# Editing a minibinder against a Nautiliaceae DUF2914 protein

A phenylalanine on a loop between strands is the landmark of this site on the target, a DUF2914 domain-containing protein from Nautiliaceae. Every structure and binding outcome here is computed, not measured.

Target sequence: MKKILLLCFTLITLFGYDVKEFVTCKDVQNLTPVEITDKFTTADKKVYAFAYFTNIEENSLIDFIWEKEVNGIWKLYADIQLPIFAGVRWRTYSNITIRPFFTGKWRVSIVEGNDTIDTKEFYITEANETK

Starting binder, 71 residues: SEEEKKEELVEEMQKFVDRFAKEREKDPDLEVGIDFEPSPKNAETLREAFEEFKKFVEEHGLSDVIRIELQ

Predicted starting complex, target first:
């Protein structure tokens, strides 16, 4: 069995930082994700995406890209582009506000230039309306 | 130079604020949070740039939606 997988790892390390954590959650407190989940309802106020970068070798420019699936097609909702500076760590988050017609399948991605670094899918459903 | 590097970092942070403000036109409740620990090699320059950035955010009334901590 060949170690072809090692070559793929080498390409990943070319970004000049490690992504230690990338999650969706219901809240962020003291720059820490709270209630990590991929399932939200219209009673939840916001969806947060939290990202934790470490060992950042060079200043870089990244995007949080928020998309909703509509009729099988991913539609751009928001593109939050921010710098990450060289250093030991950079913890950051972005959010969207949940609105009534936002039910369905979503994803949020970390992107640098044309390279998607990671993607998290999540779902928004109607809140329970009984009583 | 150190001063040129600081000026470039401040410029990048100001560009970020402008881009973020445009995105907020679609969703005024957008937030972003940043917690940053610089490396020892460039810590002074980055801390100075971040303090200028914090003042810029405060002066533009965005402190509620751009939340910044520097270690």
């Amino acid at each position: 069995m060949k170690k072809i997988l090692l070559l793929c790892f080498t390409l990943i390390t070319l970004f000049g930082y490690d992504v230690k954590e990338f999650v969706t959650c219901k809240d962020v407190q003291n720059l820490t994700p709270v209630e990590i989940t991929d399932k939200f309802t219209t009673a939840d106020k916001k969806v947060y995406a939290f990202a934790y970068f470490t060992n950042i070798e060079e200043n870089s420019l990244i995007d949080f890209i928020w998309e909703k699936e509509v009729n099988g097609i991913w539609k751009l909702y928001a593109d939050i582009q921010l710098p990450i500076f060289a250093g030991v760590r950079w913890r950051t988050y972005s959010n969207i506000t949940i609105r009534p017609f936002f039910t369905g399948k979503w994803r949020v991605s970390i992107v640098e230039g044309n390279d998607t670094i990671d993607t998290k899918e999540f779902y928004i459903t109607e809140a329970n309306e009984t009583k | 130079s150190e001063e040129e590097k600081k000026e470039e970092l401040v410029e990048e942070m100001q560009k970020f604020v402008d881009r973020f403000a445009k995105e907020r036109e679609k969703d005024p409740d957008l937030e972003v949070g940043i917690d940053f620990e610089p490396s020892p090699k460039n810590a002074e320059t980055l801390r100075e740039a971040f303090e200028e950035f914090k003042k810029f955010v405060e002066e533009h009334g965005l402190s509620d939606v751009i939340r910044i901590e520097l270690q």

The binder lays its first strand alongside target residues Val88 to Tyr93, while its first helix covers target Asp79 to Phe85. Each step makes swaps in the parent, the best design so far, which is replaced only when a variant is predicted to beat it.

## R19S/V32F

Q: Binder Arg19 hydrogen-bonds to target Gln81, and binder Val32 grazes target Thr92 and Tyr93. Is R19S/V32F predicted to hold the target more firmly than the parent?

A: No, about as firmly. Ser19 gives up the bond, while Phe32 nestles among target Phe64, Ile80, Leu82, Tyr93 and Ser94. Loss and gain may cancel.

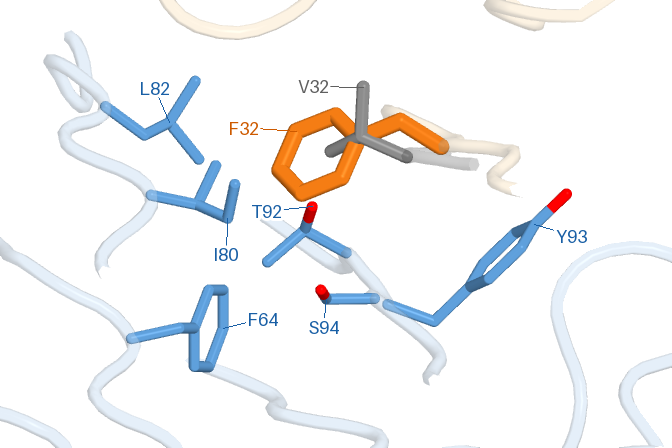
V32F near target Phe64, Ile80, Leu82 and Tyr93, with the old side chain gray, the new one orange and target residues blue. Here and below, any dashes link polar atoms that lie close in one sampled model; the text counts only contacts that most of the models share.

## L9V/E37L

Q: Binder Leu9 touches target Phe85. Binder Glu37 pairs backbones with target Val88 and Arg89 and salt-bridges the latter. Does predicted binding drop with L9V/E37L?

A: No, it climbs, making this the parent. Val9 still meets target Phe85, and Leu37 keeps the pairing without the bridge. Leucine may suit the greasy valine and arginine stem beside it, though neither swap is isolated.

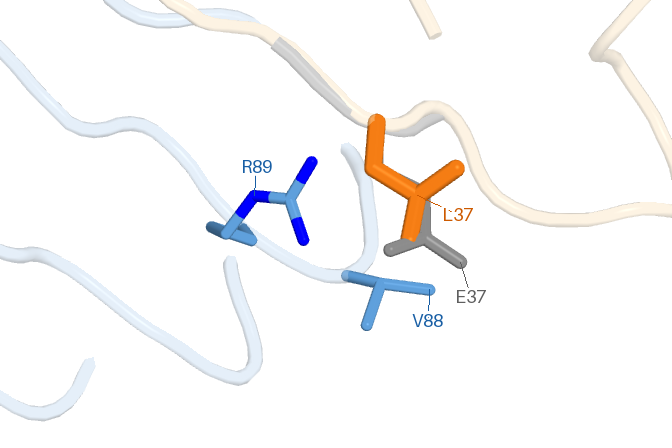
E37L beside target Val88 and Arg89.

## F16V/R19Y

Q: Binder Phe16 rests on target Leu82 and Pro83, and binder Arg19 bonds to target Gln81. Is F16V/R19Y predicted to bind more strongly?

A: No, far more weakly. Val16 reaches only target Pro83, and Tyr19 shifts to target Asp79 and Ile80. Valine's small size and poor fit to helices may contribute.

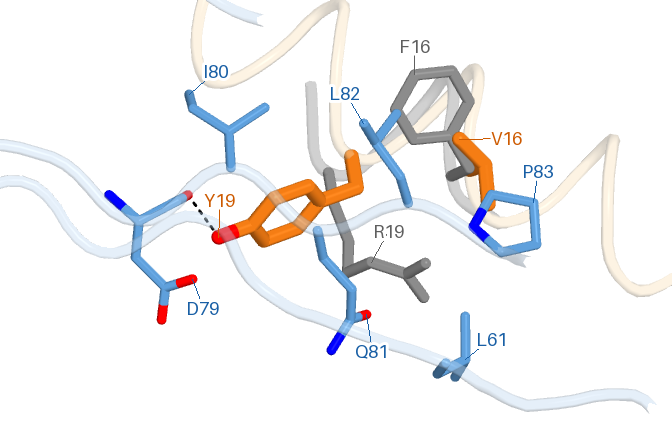
F16V/R19Y by target Asp79 to Pro83.

## E12D/F36L

Q: Binder Glu12 touches target Pro83 and Phe85; binder Phe36 touches target Phe85, Ala86 and Trp90. Should E12D/F36L outperform the parent in predicted binding?

A: No, they perform alike. Asp12 keeps its partners, while Leu36 retains only target Trp90, suggesting the ring at 36 is dispensable.

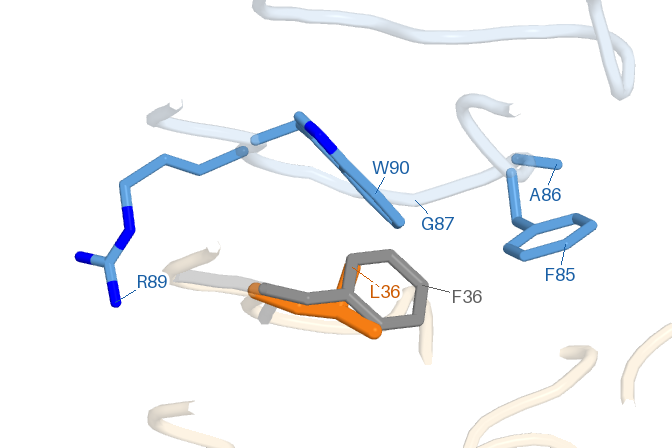
F36L near target Phe85, Ala86 and Trp90.

## E12R/F16L/E23D

Q: Binder Glu12, Phe16 and Glu23 line target Ile80, Leu82, Pro83 and Phe85. Does E12R/F16L/E23D retain less predicted affinity?

A: No, about the same. Arg12, Leu16 and Asp23 touch target Phe85, Pro83 and Ile80 respectively, and binder Arg19 gains a salt bridge to target Asp79. Leucine, greasy and helix-friendly, seems an adequate substitute at 16.

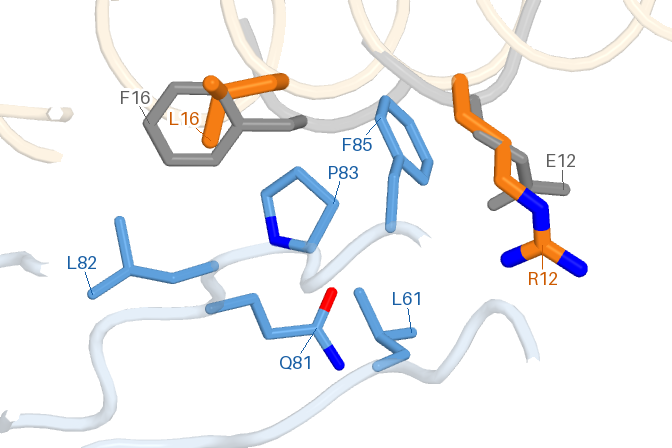
E12R/F16L by target Leu82, Pro83 and Phe85.

## F16H/L37Y

Q: Binder Phe16 covers target Leu82 and Pro83, and binder Leu37 pairs with target Val88 and Arg89. Is a firmer hold expected from F16H/L37Y?

A: No, a much looser one. His16 adds a bond to the backbone of target Gln81, but Tyr37 loses the strand pairing. That loss, or polarity on a greasy patch, could be responsible.

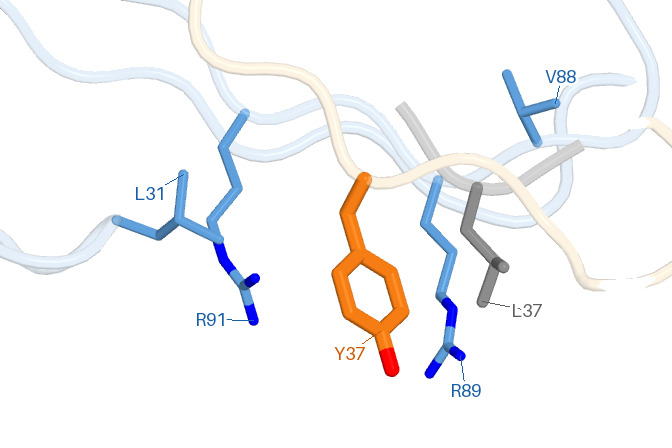
L37Y beside target Val88 and Arg89.

## V9L/M13L/E31Q

Q: Binder Val9 and Met13 touch target Phe85, Met13 also reaching Pro83, and binder Glu31 salt-bridges target Lys46. Does modelled binding fall with V9L/M13L/E31Q?

A: Yes, it falls. Both leucines touch only target Phe85, and neutral Gln31 keeps its backbone bond to target Asn95 but loses the bridge. The missing charge is a plausible cause.

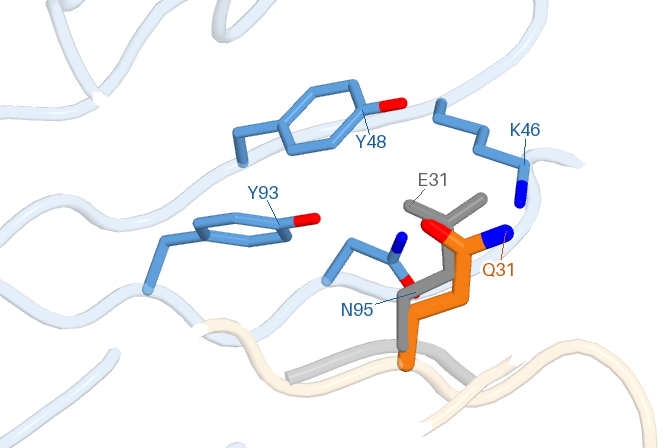
E31Q near target Lys46, Tyr48 and Asn95.

## R19I/E31P/D35N

Q: Binder Arg19 bonds to target Gln81, binder Glu31 to target Lys46, and binder Asp35 to target Arg89 and Arg91. Is R19I/E31P/D35N predicted to bind more strongly?

A: No, far more weakly. The model cannot place this binder reliably, so new contacts are unknown. Removing acids that face positive target residues may be costly, and proline cannot donate a backbone hydrogen bond.

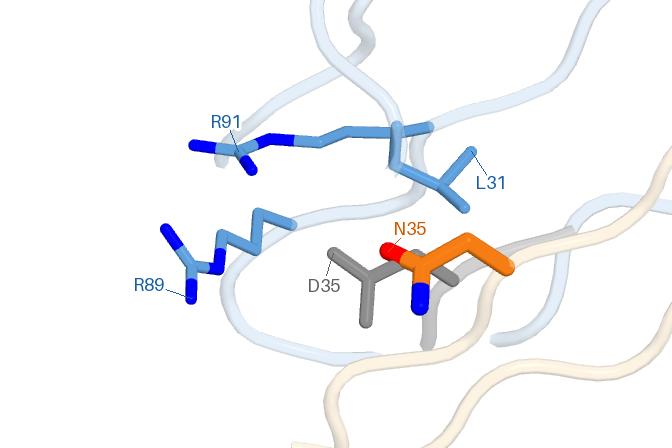
D35N with target Leu31, Arg89 and Arg91.

## L37Q/S39V

Q: Binder Leu37 lies against target Val88 and Arg89, and binder Ser39 skims target Gly87 and Val88. Does L37Q/S39V beat the parent in predicted binding?

A: No, they are level. Gln37 preserves the pairing and adds a hydrogen bond to target Arg89, while Val39 meets target Gly87. Position 37 apparently need not be strictly hydrophobic.

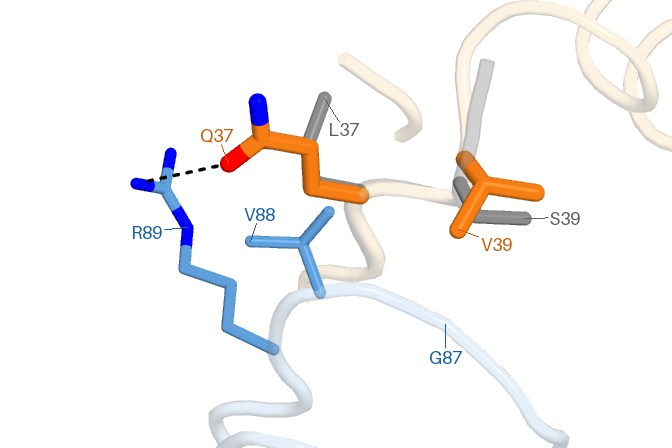
L37Q/S39V by target Gly87, Val88 and Arg89.

## V9Y/D35E

Q: Binder Val9 touches target Phe85, and binder Asp35 bridges target Arg89 and Arg91. Is V9Y/D35E expected to retain less affinity?

A: No, it holds more and becomes the parent. Tyr9 and Glu35 keep the same partners, so the contacts leave the gain largely unexplained. A broader ring or a longer reach to the arginines might help.

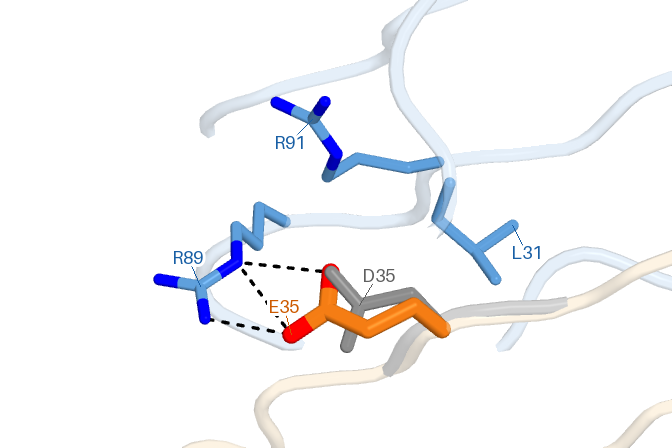
D35E with target Leu31, Arg89 and Arg91.

## E12K/E23H/P38Y

Q: Binder Glu12 touches target Phe85, binder Glu23 meets target Asp79 and Ile80, and binder Pro38 brushes target Gly87 and Val88. Does E12K/E23H/P38Y tighten the predicted grip?

A: No, it loosens greatly. Lys12 and Tyr38 keep similar contacts, and His23 bonds to the backbone of target Asp79. Binder Phe20 and Ile34 lose target Ile80 and Leu82, but no clear cause emerges.

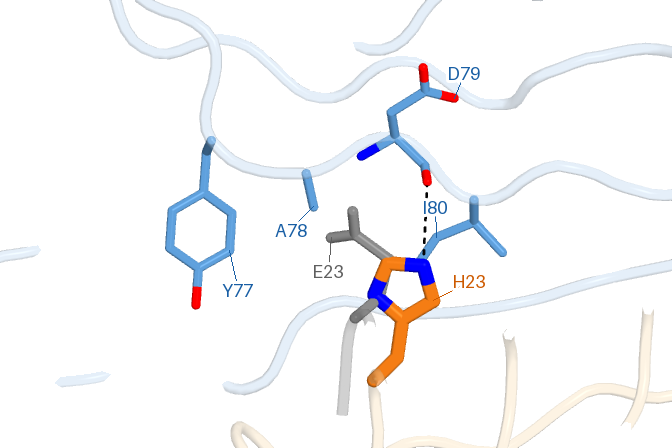
E23H near target Asp79 and Ile80.

## Y9P/L37N

Q: Binder Tyr9 rests on target Phe85, and binder Leu37 pairs with target Val88 and Arg89. Does predicted binding drop with Y9P/L37N?

A: Yes, sharply. Both positions keep their partners, but binder Asp27 loses its bonds to target Thr97. Proline may distort the helix, and asparagine is a poor strand former.

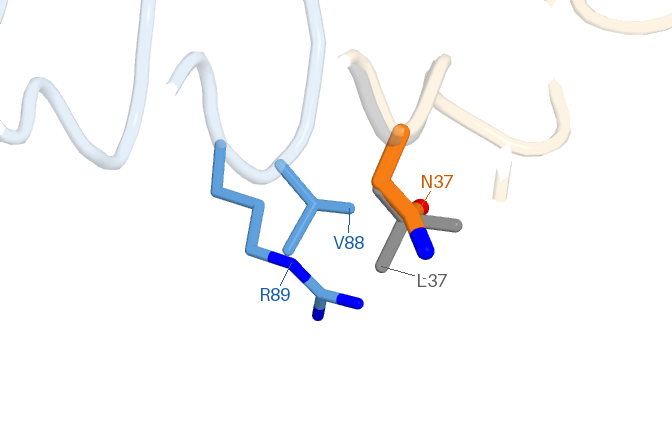
L37N beside target Val88 and Arg89.

## D29L/G33I

Q: The backbone of binder Asp29 bonds to target Lys46, and that of binder Gly33 to target Thr92 and Tyr93. Is D29L/G33I predicted to bind more strongly?

A: No, far more weakly. Leu29 trades its bond for contact with target Thr97. Ile33 stays paired but presses on target Tyr93, and binder Glu31 loses its bonds to target Tyr48 and Tyr93, suggesting crowding.

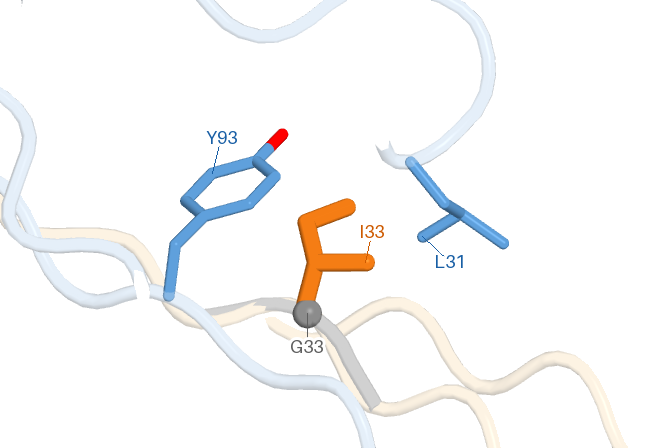
G33I near target Leu31 and Tyr93.

## D27F/L37V

Q: Binder Asp27 bonds to target Tyr77 and Thr97 and salt-bridges Arg99; binder Leu37 pairs with target Val88 and Arg89. Is D27F/L37V expected to outperform the parent?

A: No, it underperforms badly. Val37 stays paired, while Phe27 merely leans on target Tyr77 and Ala78. The lost polar network is the likelier cause.

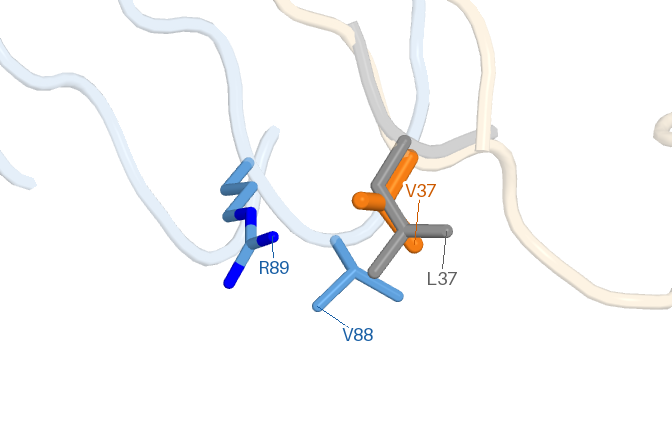
L37V beside target Val88 and Arg89.

## E23Q/D29S/F36N

Q: Binder Glu23 touches target Asp79 and Ile80, binder Asp29 bonds to target Lys46, and binder Phe36 meets target Phe85, Ala86 and Trp90. Does E23Q/D29S/F36N retain less predicted affinity?

A: Yes, less. Gln23, Ser29 and Asn36 find hydrogen bonds to target Asp79, Thr97 and Arg89 respectively, but binder Asp27 loses target Thr97. Polar asparagine may also sit poorly against target Trp90.

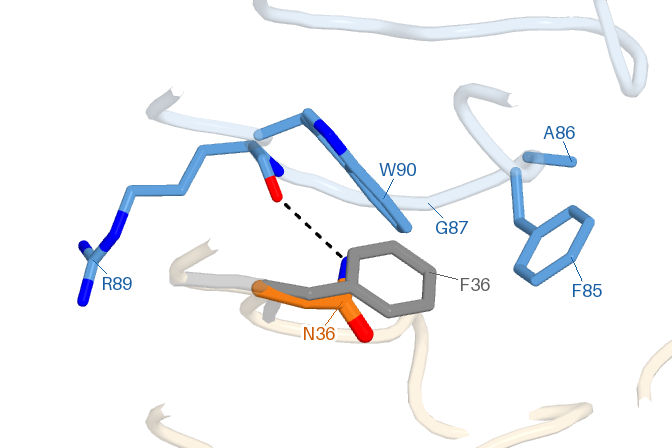
F36N near target Phe85, Arg89 and Trp90.

## F16Y/E31A/Q71E

Q: Binder Phe16 covers target Leu82 and Pro83, binder Glu31 engages target Lys46, Tyr48 and Tyr93, and binder Gln71 grazes target Arg89. Is F16Y/E31A/Q71E modelled to hold on more firmly?

A: No, far less firmly. Tyr16 shifts to target Leu61, Gln81 and Pro83, and Glu71 bridges target Arg89. Ala31 keeps only its backbone bond to target Asn95, again suggesting that the glutamate matters.

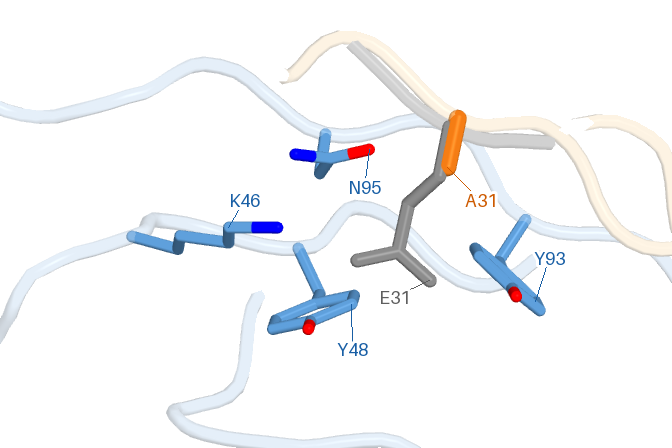
E31A near target Lys46, Tyr48, Tyr93 and Asn95.

## E23Y/D27R/G33V

Q: Binder Glu23 touches target Asp79 and Ile80, binder Asp27 engages target Tyr77, Thr97 and Arg99, and binder Gly33 pairs with target Tyr93. Does computed binding decline with E23Y/D27R/G33V?

A: Yes, steeply. Tyr23 meets target Ala78 and Asp79, Arg27 keeps only target Tyr77, and Val33 presses on target Tyr93. Charge reversal near target Arg99 and crowding at 33 are both plausible causes.

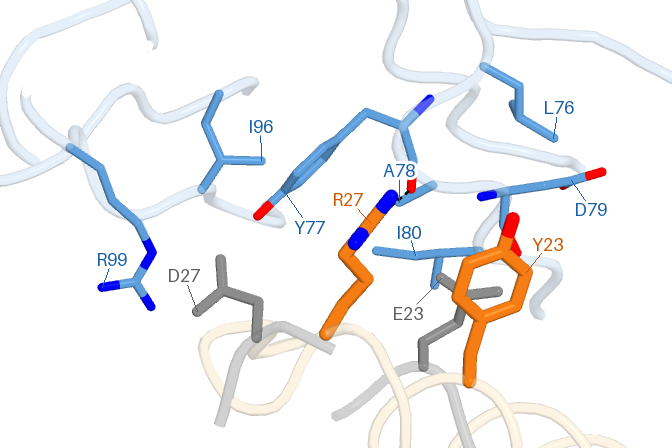
E23Y/D27R among target Tyr77, Ala78, Asp79 and Arg99.

## E23R/D29G/F36A

Q: Binder Glu23 touches target Asp79 and Ile80, binder Asp29 bonds to target Lys46, and binder Phe36 meets target Phe85, Ala86 and Trp90. Is E23R/D29G/F36A predicted to bind more strongly?

A: Yes, and it becomes the parent. Arg23 reaches the backbone of target Tyr77, Gly29 bonds to target Lys46 and Asn95, and Ala36 still touches target Trp90. Glycine may let the loop settle closer, though the credit cannot be divided.

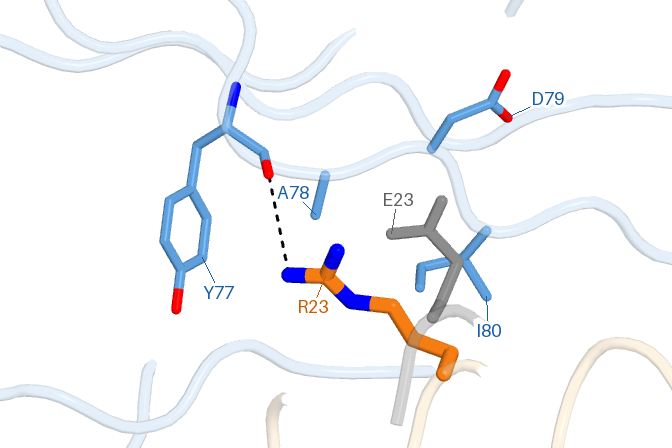
E23R along target Tyr77 to Ile80.

## What this target wants

The best design carries L9Y/E23R/D29G/D35E/F36A/E37L and is predicted to bind far better than the start.

Its sequence: SEEEKKEEYVEEMQKFVDRFAKRREKDPGLEVGIEALPSPKNAETLREAFEEFKKFVEEHGLSDVIRIELQ

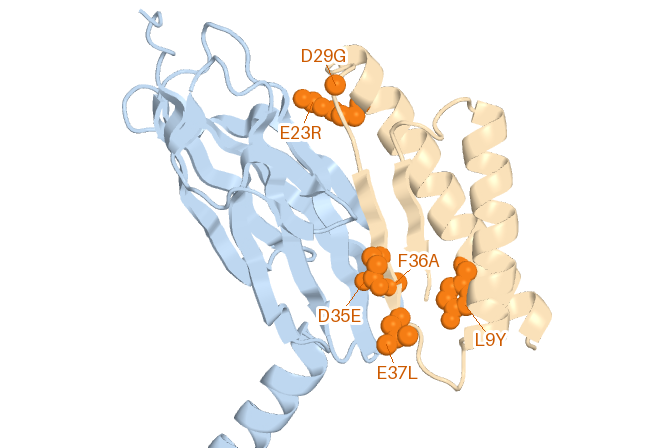
The whole final complex, with the target pale blue, the binder pale orange and side chains that differ from the start as orange spheres.

Since swaps always come in groups, advice on single positions is inferred. The predictions favor a binder strand paired along target Val88 to Tyr93, with glycine at 33, a nonpolar residue at 36 (alanine suffices) and leucine or glutamine at 37. They favor acids facing the target's positive residues: binder Asp27 at Arg99, Glu31 at Lys46, and Glu35 at Arg89 and Arg91.

They also favor hydrophobic cover, with binder Tyr9, Met13, Leu46 and Phe50 around target Phe85, and phenylalanine or leucine at 16 over target Pro83. Arg23 and Gly29 suit the end of the binder's helix and the following loop. They disfavor removing those acids, branched side chains at 33, polar rings at 16 and proline in the first helix. Extra hydrogen bonds alone do not ensure better predicted binding.